A methionine in a loop, beside a phenylalanine on a neighbouring strand, marked this site on the alpha subunit of phenylalanyl-tRNA synthetase from Flavobacteriaceae.

Target sequence: MKKDIEIPKSEGVYIAIVLEYNTEFEFDDWNAYLINDLDTDLEMVFVVTEGYDADRRTSKIRHAMPIVPKKSYAKVELMMEDVFTLNNKFSVSYFAESKLYDKKYIFRQNTINKKALRDIPHMESKGILMK

Starting binder, an 82-residue minibinder: QENLLRYYFNPDGNNPSEKVLESRLKMLEEFIADAKEEIKTNKANAKKHRKYLADHEKFYAIIKKAYELVKAQKKKKKKKKQ

The binder's opening loop and two helices converged on target Met44. Helix 1 also lay across target Phe46 and Arg62, while helix 2 followed the target from Ile61 to Pro66. All structures and outcomes here were computed, and none was measured in an assay.

## Trial 1: Phe31Trp

Given Phe31Trp, the variant was expected to fall far short of the starting design in binding the target. In helix 1, tryptophan touched the same target residues as phenylalanine: Phe46, Val48 and Arg62. However, binder Val20 and Arg24 lost target Leu100, suggesting that the larger ring disturbed the seating of the helix.

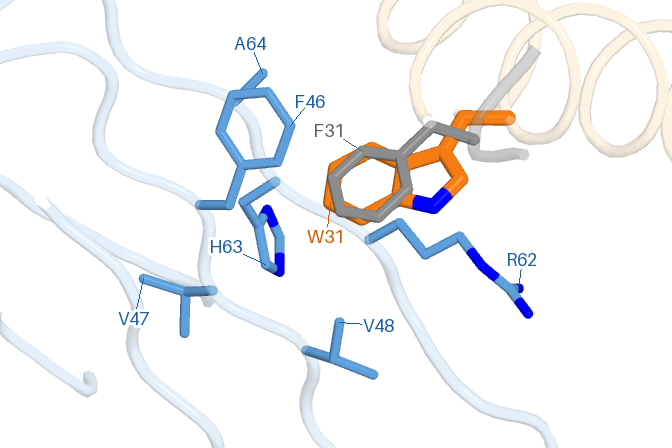
Phe31Trp near target Phe46, Val48 and Arg62, with the old side chain gray, the new one orange and target residues blue. Each close-up shows one of several predicted models, with close polar atoms joined by dashes; the text follows the consensus of the predictions, so the two can differ.

## Trial 2: Asn10Lys

Relative to the starting design, Asn10Lys gave an equivalent predicted binder. Neither side chain at this loop position made lasting contact with the target, which probably explained the tolerance for a new charge. The substitution was not kept.

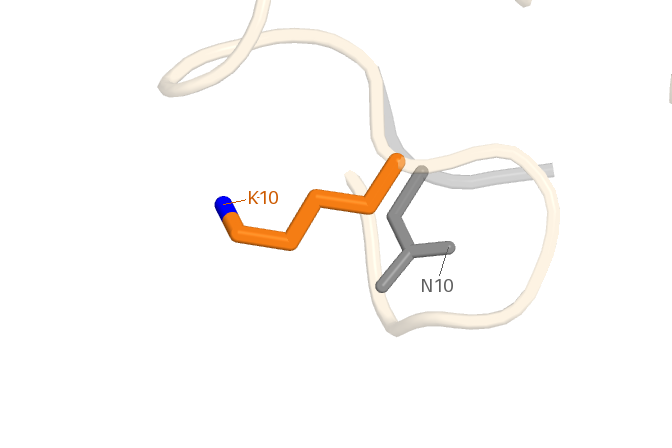
Asn10Lys, with no target residue close enough to draw.

## Trial 3: Arg24Ser and Asp34Asn

With Arg24Ser and Asp34Asn, both in helix 1, the predicted hold on the target became much looser. Binder Arg24 had rested against target Met44, Phe46 and Leu100 while hydrogen-bonding to Ser93 and the Met44 backbone. Arginine can do both jobs because its long hydrocarbon stem ends in a group of hydrogen-bond donors. Serine reached only Phe46.

Binder Asn34 replaced a salt bridge to target Arg62 with a hydrogen bond. The losses at position 24 looked more serious, but the pairing left the cause unresolved.

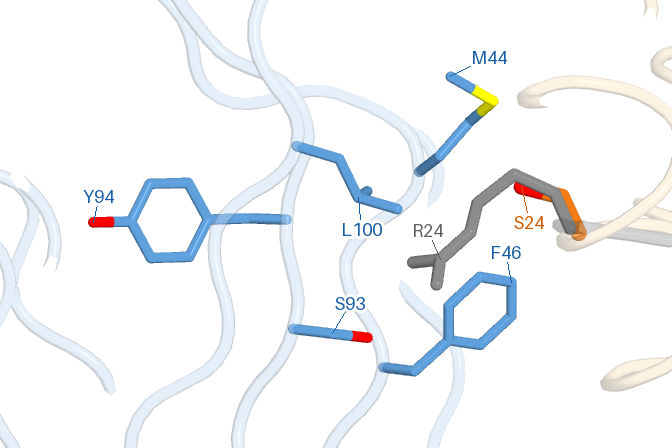
Arg24Ser near target Met44, Phe46, Ser93 and Leu100.

## Trial 4: Ile63Thr

The thing to know about Ile63Thr was that it greatly weakened the predicted interaction. In helix 2, isoleucine had leaned on target Met44. The smaller, more polar threonine may have covered it poorly in this setting, but the variant could not be placed reliably enough to tell.

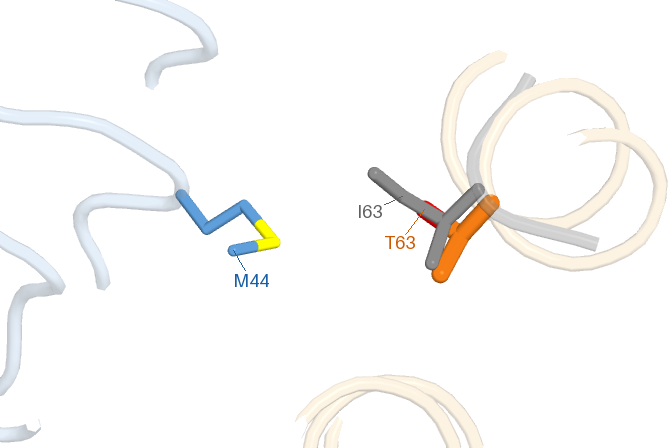
Ile63Thr overlaid on the earlier pose, near target Met44.

## Trial 5: Phe59Val

Given Phe59Val, the variant was expected to surpass the starting design in binding. In helix 2, phenylalanine had touched target Met44, Phe46, Ala64, Met65 and Pro66, and valine retained only the last three.

Elsewhere, binder Leu21 reached target Met44, and binder Tyr8 gained packing against Pro66 and a hydrogen bond to the Met44 backbone. Removing the ring plausibly let these neighbours settle closer. This became the best design so far, and Val59 was carried forward.

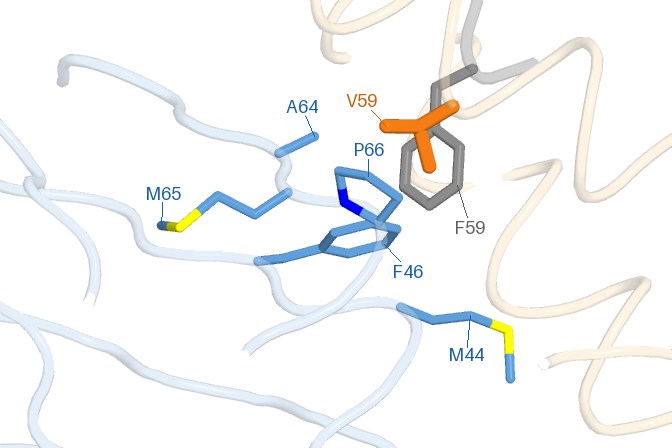
Phe59Val near target Met44, Phe46, Ala64, Met65 and Pro66.

## Trial 6: Phe31Trp with Val59 in place

Relative to the best design so far, Phe31Trp made a poorer predicted binder. Tryptophan again kept the phenylalanine's partners. Despite some gains elsewhere, binder Arg24 lost both its packing and its hydrogen bond with target Met44, and binder Val20 lost target Leu100. In both backgrounds, extra bulk here seemed to cost contacts farther along helix 1.

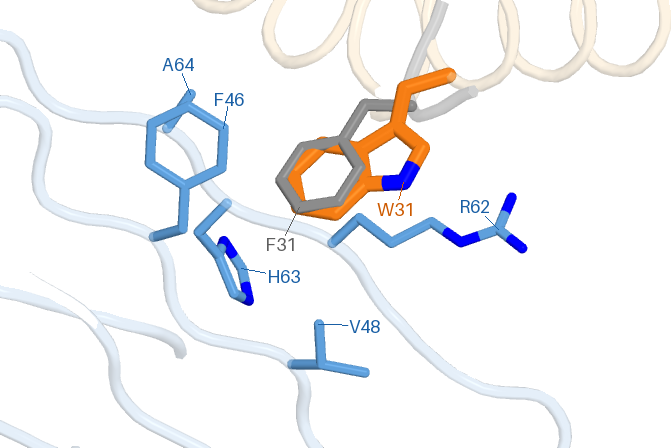
Phe31Trp near target Phe46, Val48 and Arg62.

## Trial 7: Asn14Glu

After Asn14Glu, the modelled hold on the target was far looser, and no dependable binding arrangement emerged. This loop asparagine had no persistent target partner, so contacts did not explain the result. An effect on the shape of the binder's loop was one possibility.

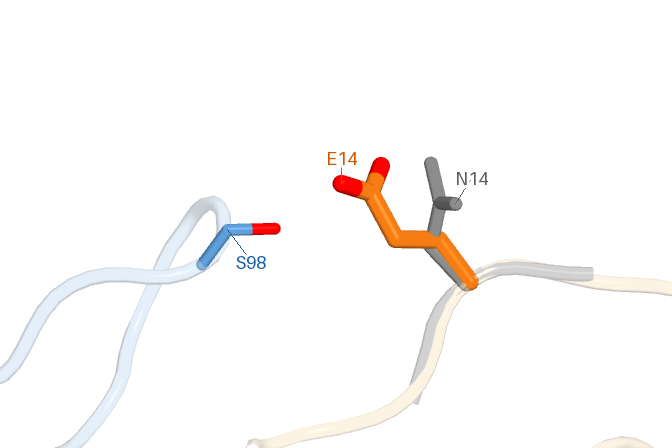
Asn14Glu overlaid on the earlier pose, near target Ser98.

## Trial 8: Val59Trp

The point about Val59Trp was that it sharply weakened the predicted interaction. Valine had fitted against target Ala64, Met65 and Pro66, whereas tryptophan touched only Pro66. Binder Tyr8 also lost target Glu43 and its bond to the Met44 backbone. Valine had now outperformed both aromatic residues, suggesting that space here was limited.

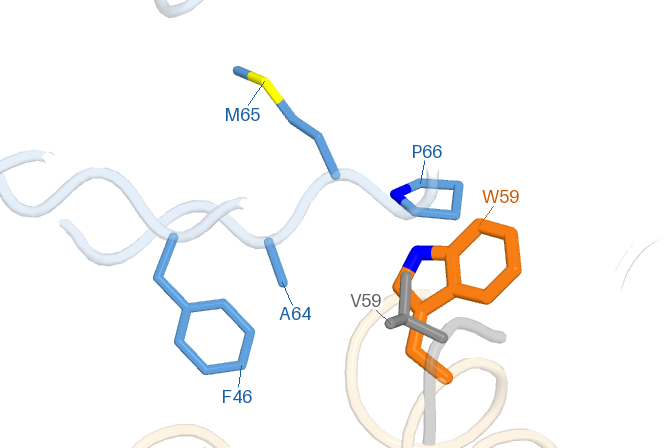
Val59Trp near target Phe46, Ala64, Met65 and Pro66.

## Trial 9: Leu4Phe and Leu28Pro

Given Leu4Phe and Leu28Pro, the variant was expected to bind far less well than the best design so far. Binder Leu4, in the loop, had only grazed target Pro66 and Ile67, while Leu28, in helix 1, had rested on target Phe46. Proline lacks the backbone NH that a helix needs, making it the likelier cause. The variant's placement was uncertain, however, and neither substitution was tried alone.

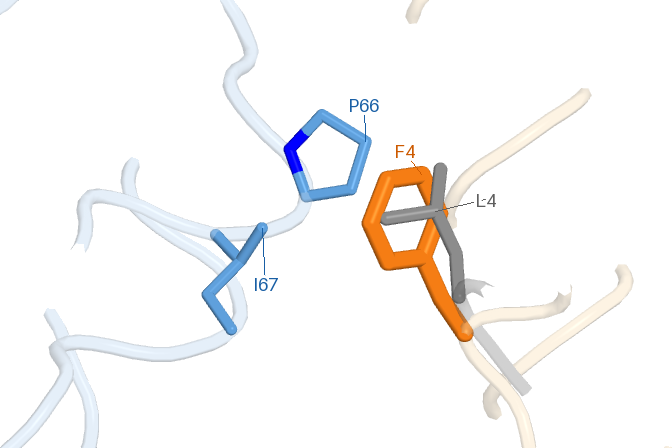
Leu4Phe near target Pro66 and Ile67.

## Trial 10: Tyr52Ser

Compared with the best design so far, Tyr52Ser made a poorer predicted binder. The tyrosine in helix 2 had covered target Ile61 and His63, while serine merely brushed Arg62. Binder Lys48 moved onto target Ile61, but apparently could not replace the broad aromatic side chain.

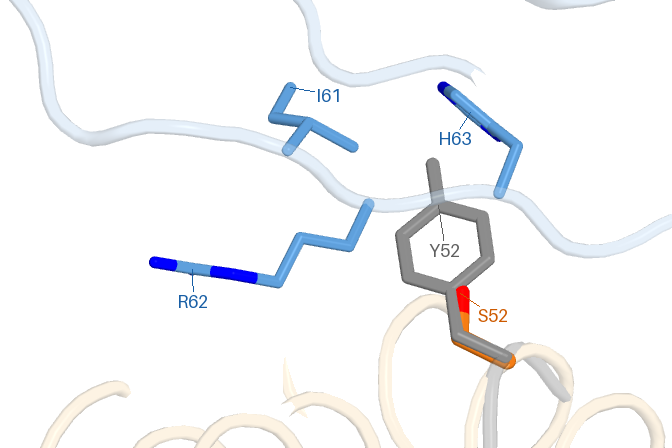
Tyr52Ser near target Ile61, Arg62 and His63.

## Trial 11: Tyr8Phe

With Tyr8Phe, the predicted grip loosened greatly. This loop tyrosine had lain against target Glu43, Met44 and Pro66, hydrogen-bonding to the backbone of the latter two. Phenylalanine held no stable contact, the binder shifted, and binder Pro16 lost target Met44 and Phe95. Since only a hydroxyl had been removed, that group probably anchored the loop.

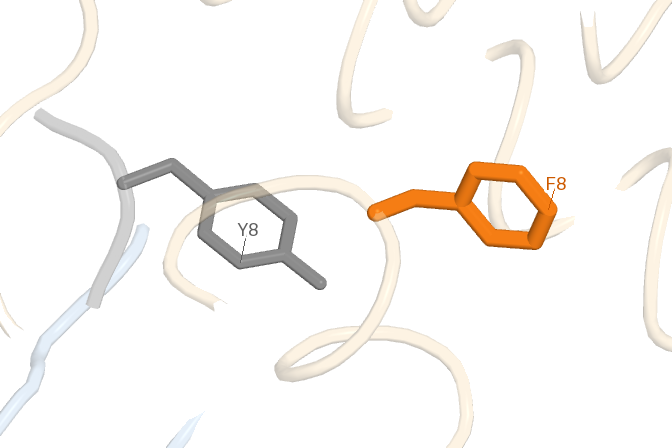
Tyr8Phe, with the old binder overlaid on the new pose and no target residue close enough to draw.

## Trial 12: Gly13Ser

The notable thing about Gly13Ser was that it left the predicted interaction about the same. Neither residue at this loop position engaged the target consistently. Binder Tyr8 lost its bond to the target Met44 backbone, so that bond alone appeared dispensable. Gly13 was retained.

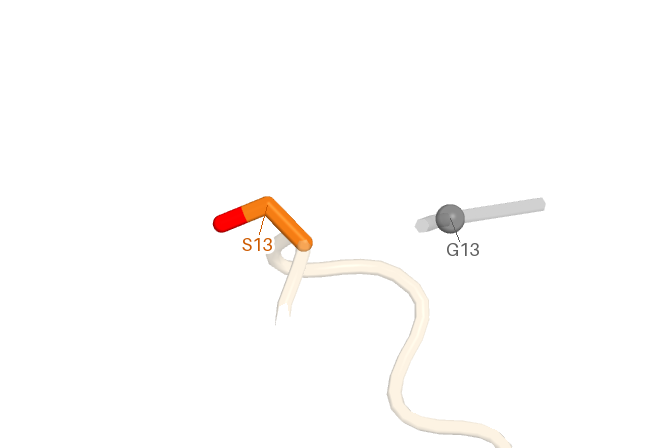
Gly13Ser, with the old binder overlaid on the new pose and no target residue close enough to draw.

## Trial 13: Tyr52Phe

Given Tyr52Phe, the variant was expected to fall well short of the best design so far, and its position on the target was unresolved. Tyrosine had shown only packing against target Ile61 and His63, so no lost hydrogen bond accounted for this. Taken with the serine result, it suggested that both ring and hydroxyl mattered.

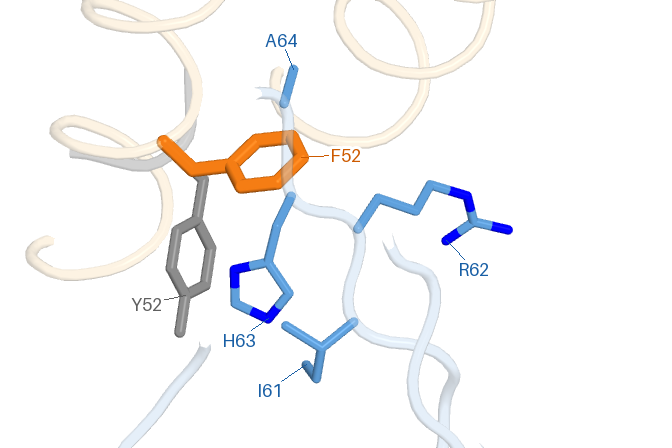
Tyr52Phe overlaid on the earlier pose, near target Ile61, Arg62 and His63.

## Trial 14: Asp34Glu

Relative to the best design so far, Asp34Glu gave a comparable predicted binder. The longer acid in helix 1 still lay against target Arg62 but no longer formed the salt bridge, implying that the bridge itself contributed little. Asp34 stayed.

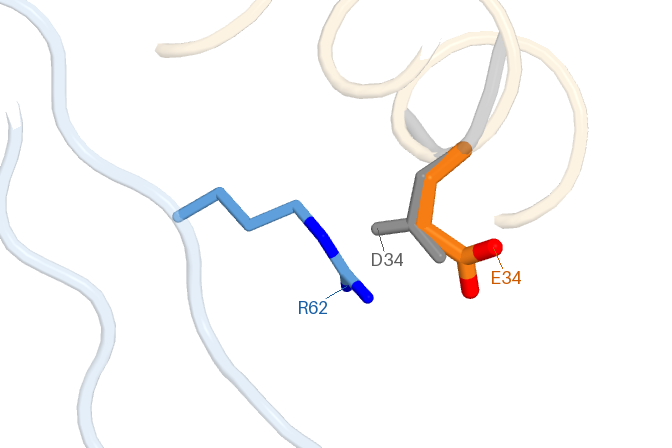
Asp34Glu beside target Arg62.

## Trial 15: Leu5Gly and Ile63Thr

With Leu5Gly and Ile63Thr, the predicted hold on the target tightened. Loop position 5 had no regular target contact before or after. Binder Thr63 gave up the isoleucine's contact with target Met44, while neighbouring binder Ile62 gained target Pro66.

Ile63Thr alone had fared very poorly in the starting design, so its effect evidently depended on context, perhaps on Val59, Gly5 or both. Neither new substitution could be credited separately, and both were carried forward.

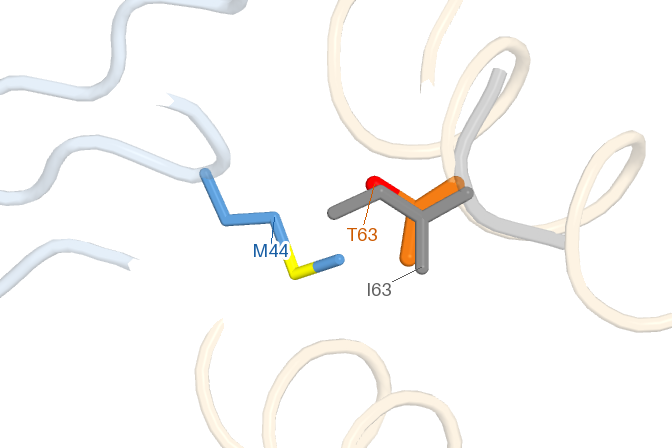
Ile63Thr near target Met44.

## Trial 16: Tyr8Phe and His56Ile

The thing to know about Tyr8Phe with His56Ile was that the pair severely weakened the predicted interaction, leaving no trustworthy arrangement. In helix 2, His56 had touched target Arg62 and His63 and hydrogen-bonded to the Arg62 backbone, a bond that an isoleucine side chain cannot make. Losing the binder's Tyr8 hydroxyl had already been very costly alone, so the share due to His56Ile remained unknown.

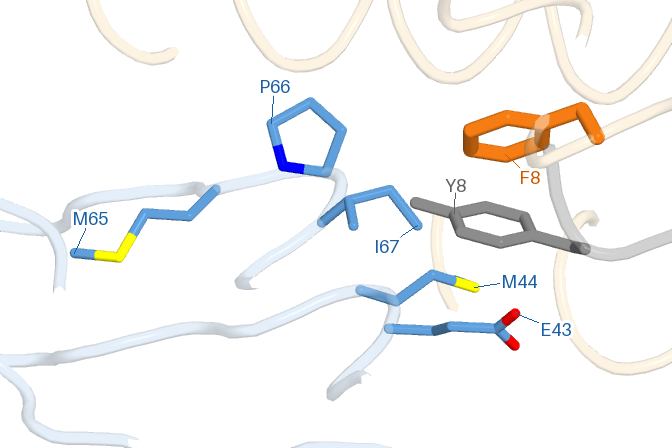
Tyr8Phe near target Glu43, Met44, Pro66 and Ile67.

## The resulting design

The best design overall came from trial 15 and carried Leu5Gly, Phe59Val and Ile63Thr. Its interface was confidently modelled, and its predicted binding was far better than that of the start.

Final sequence: QENLGRYYFNPDGNNPSEKVLESRLKMLEEFIADAKEEIKTNKANAKKHRKYLADHEKVYAITKKAYELVKAQKKKKKKKKQ

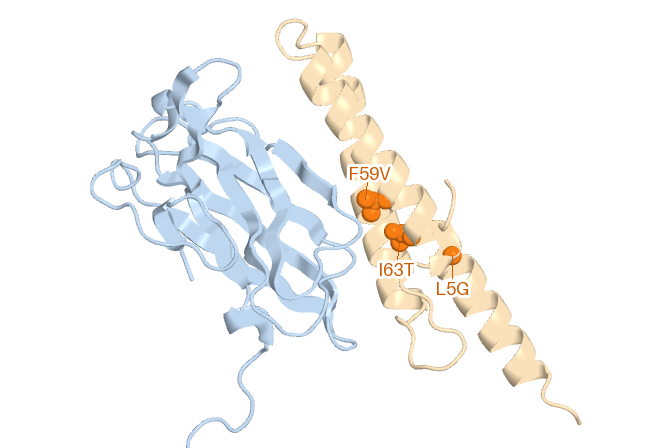
The final complex, with the target pale blue, the binder pale orange and the substituted side chains as orange spheres.

The predictions favored a binder that surrounded target Met44 and Phe46 with well-fitting hydrophobic side chains and hydrogen-bonded to nearby backbone. The clearest preferences in the binder were tyrosine at 8 beside target Met44 and Pro66, tyrosine at 52 over Ile61 and His63, phenylalanine at 31 against Phe46 and Arg62, and compact valine at 59 against Ala64 to Pro66. Binder Arg24, Leu28 and His56 also looked worth preserving, although each was changed only in a pair.

Binder positions 10, 13 and 34 tolerated the alternatives tried singly, while threonine at 63 was favored only alongside Gly5 and Val59. The predictions argued against tryptophan at 31, aromatic bulk at 59, removal of the hydroxyl at 8 or 52, glutamate at 14 and, less certainly, proline within helix 1.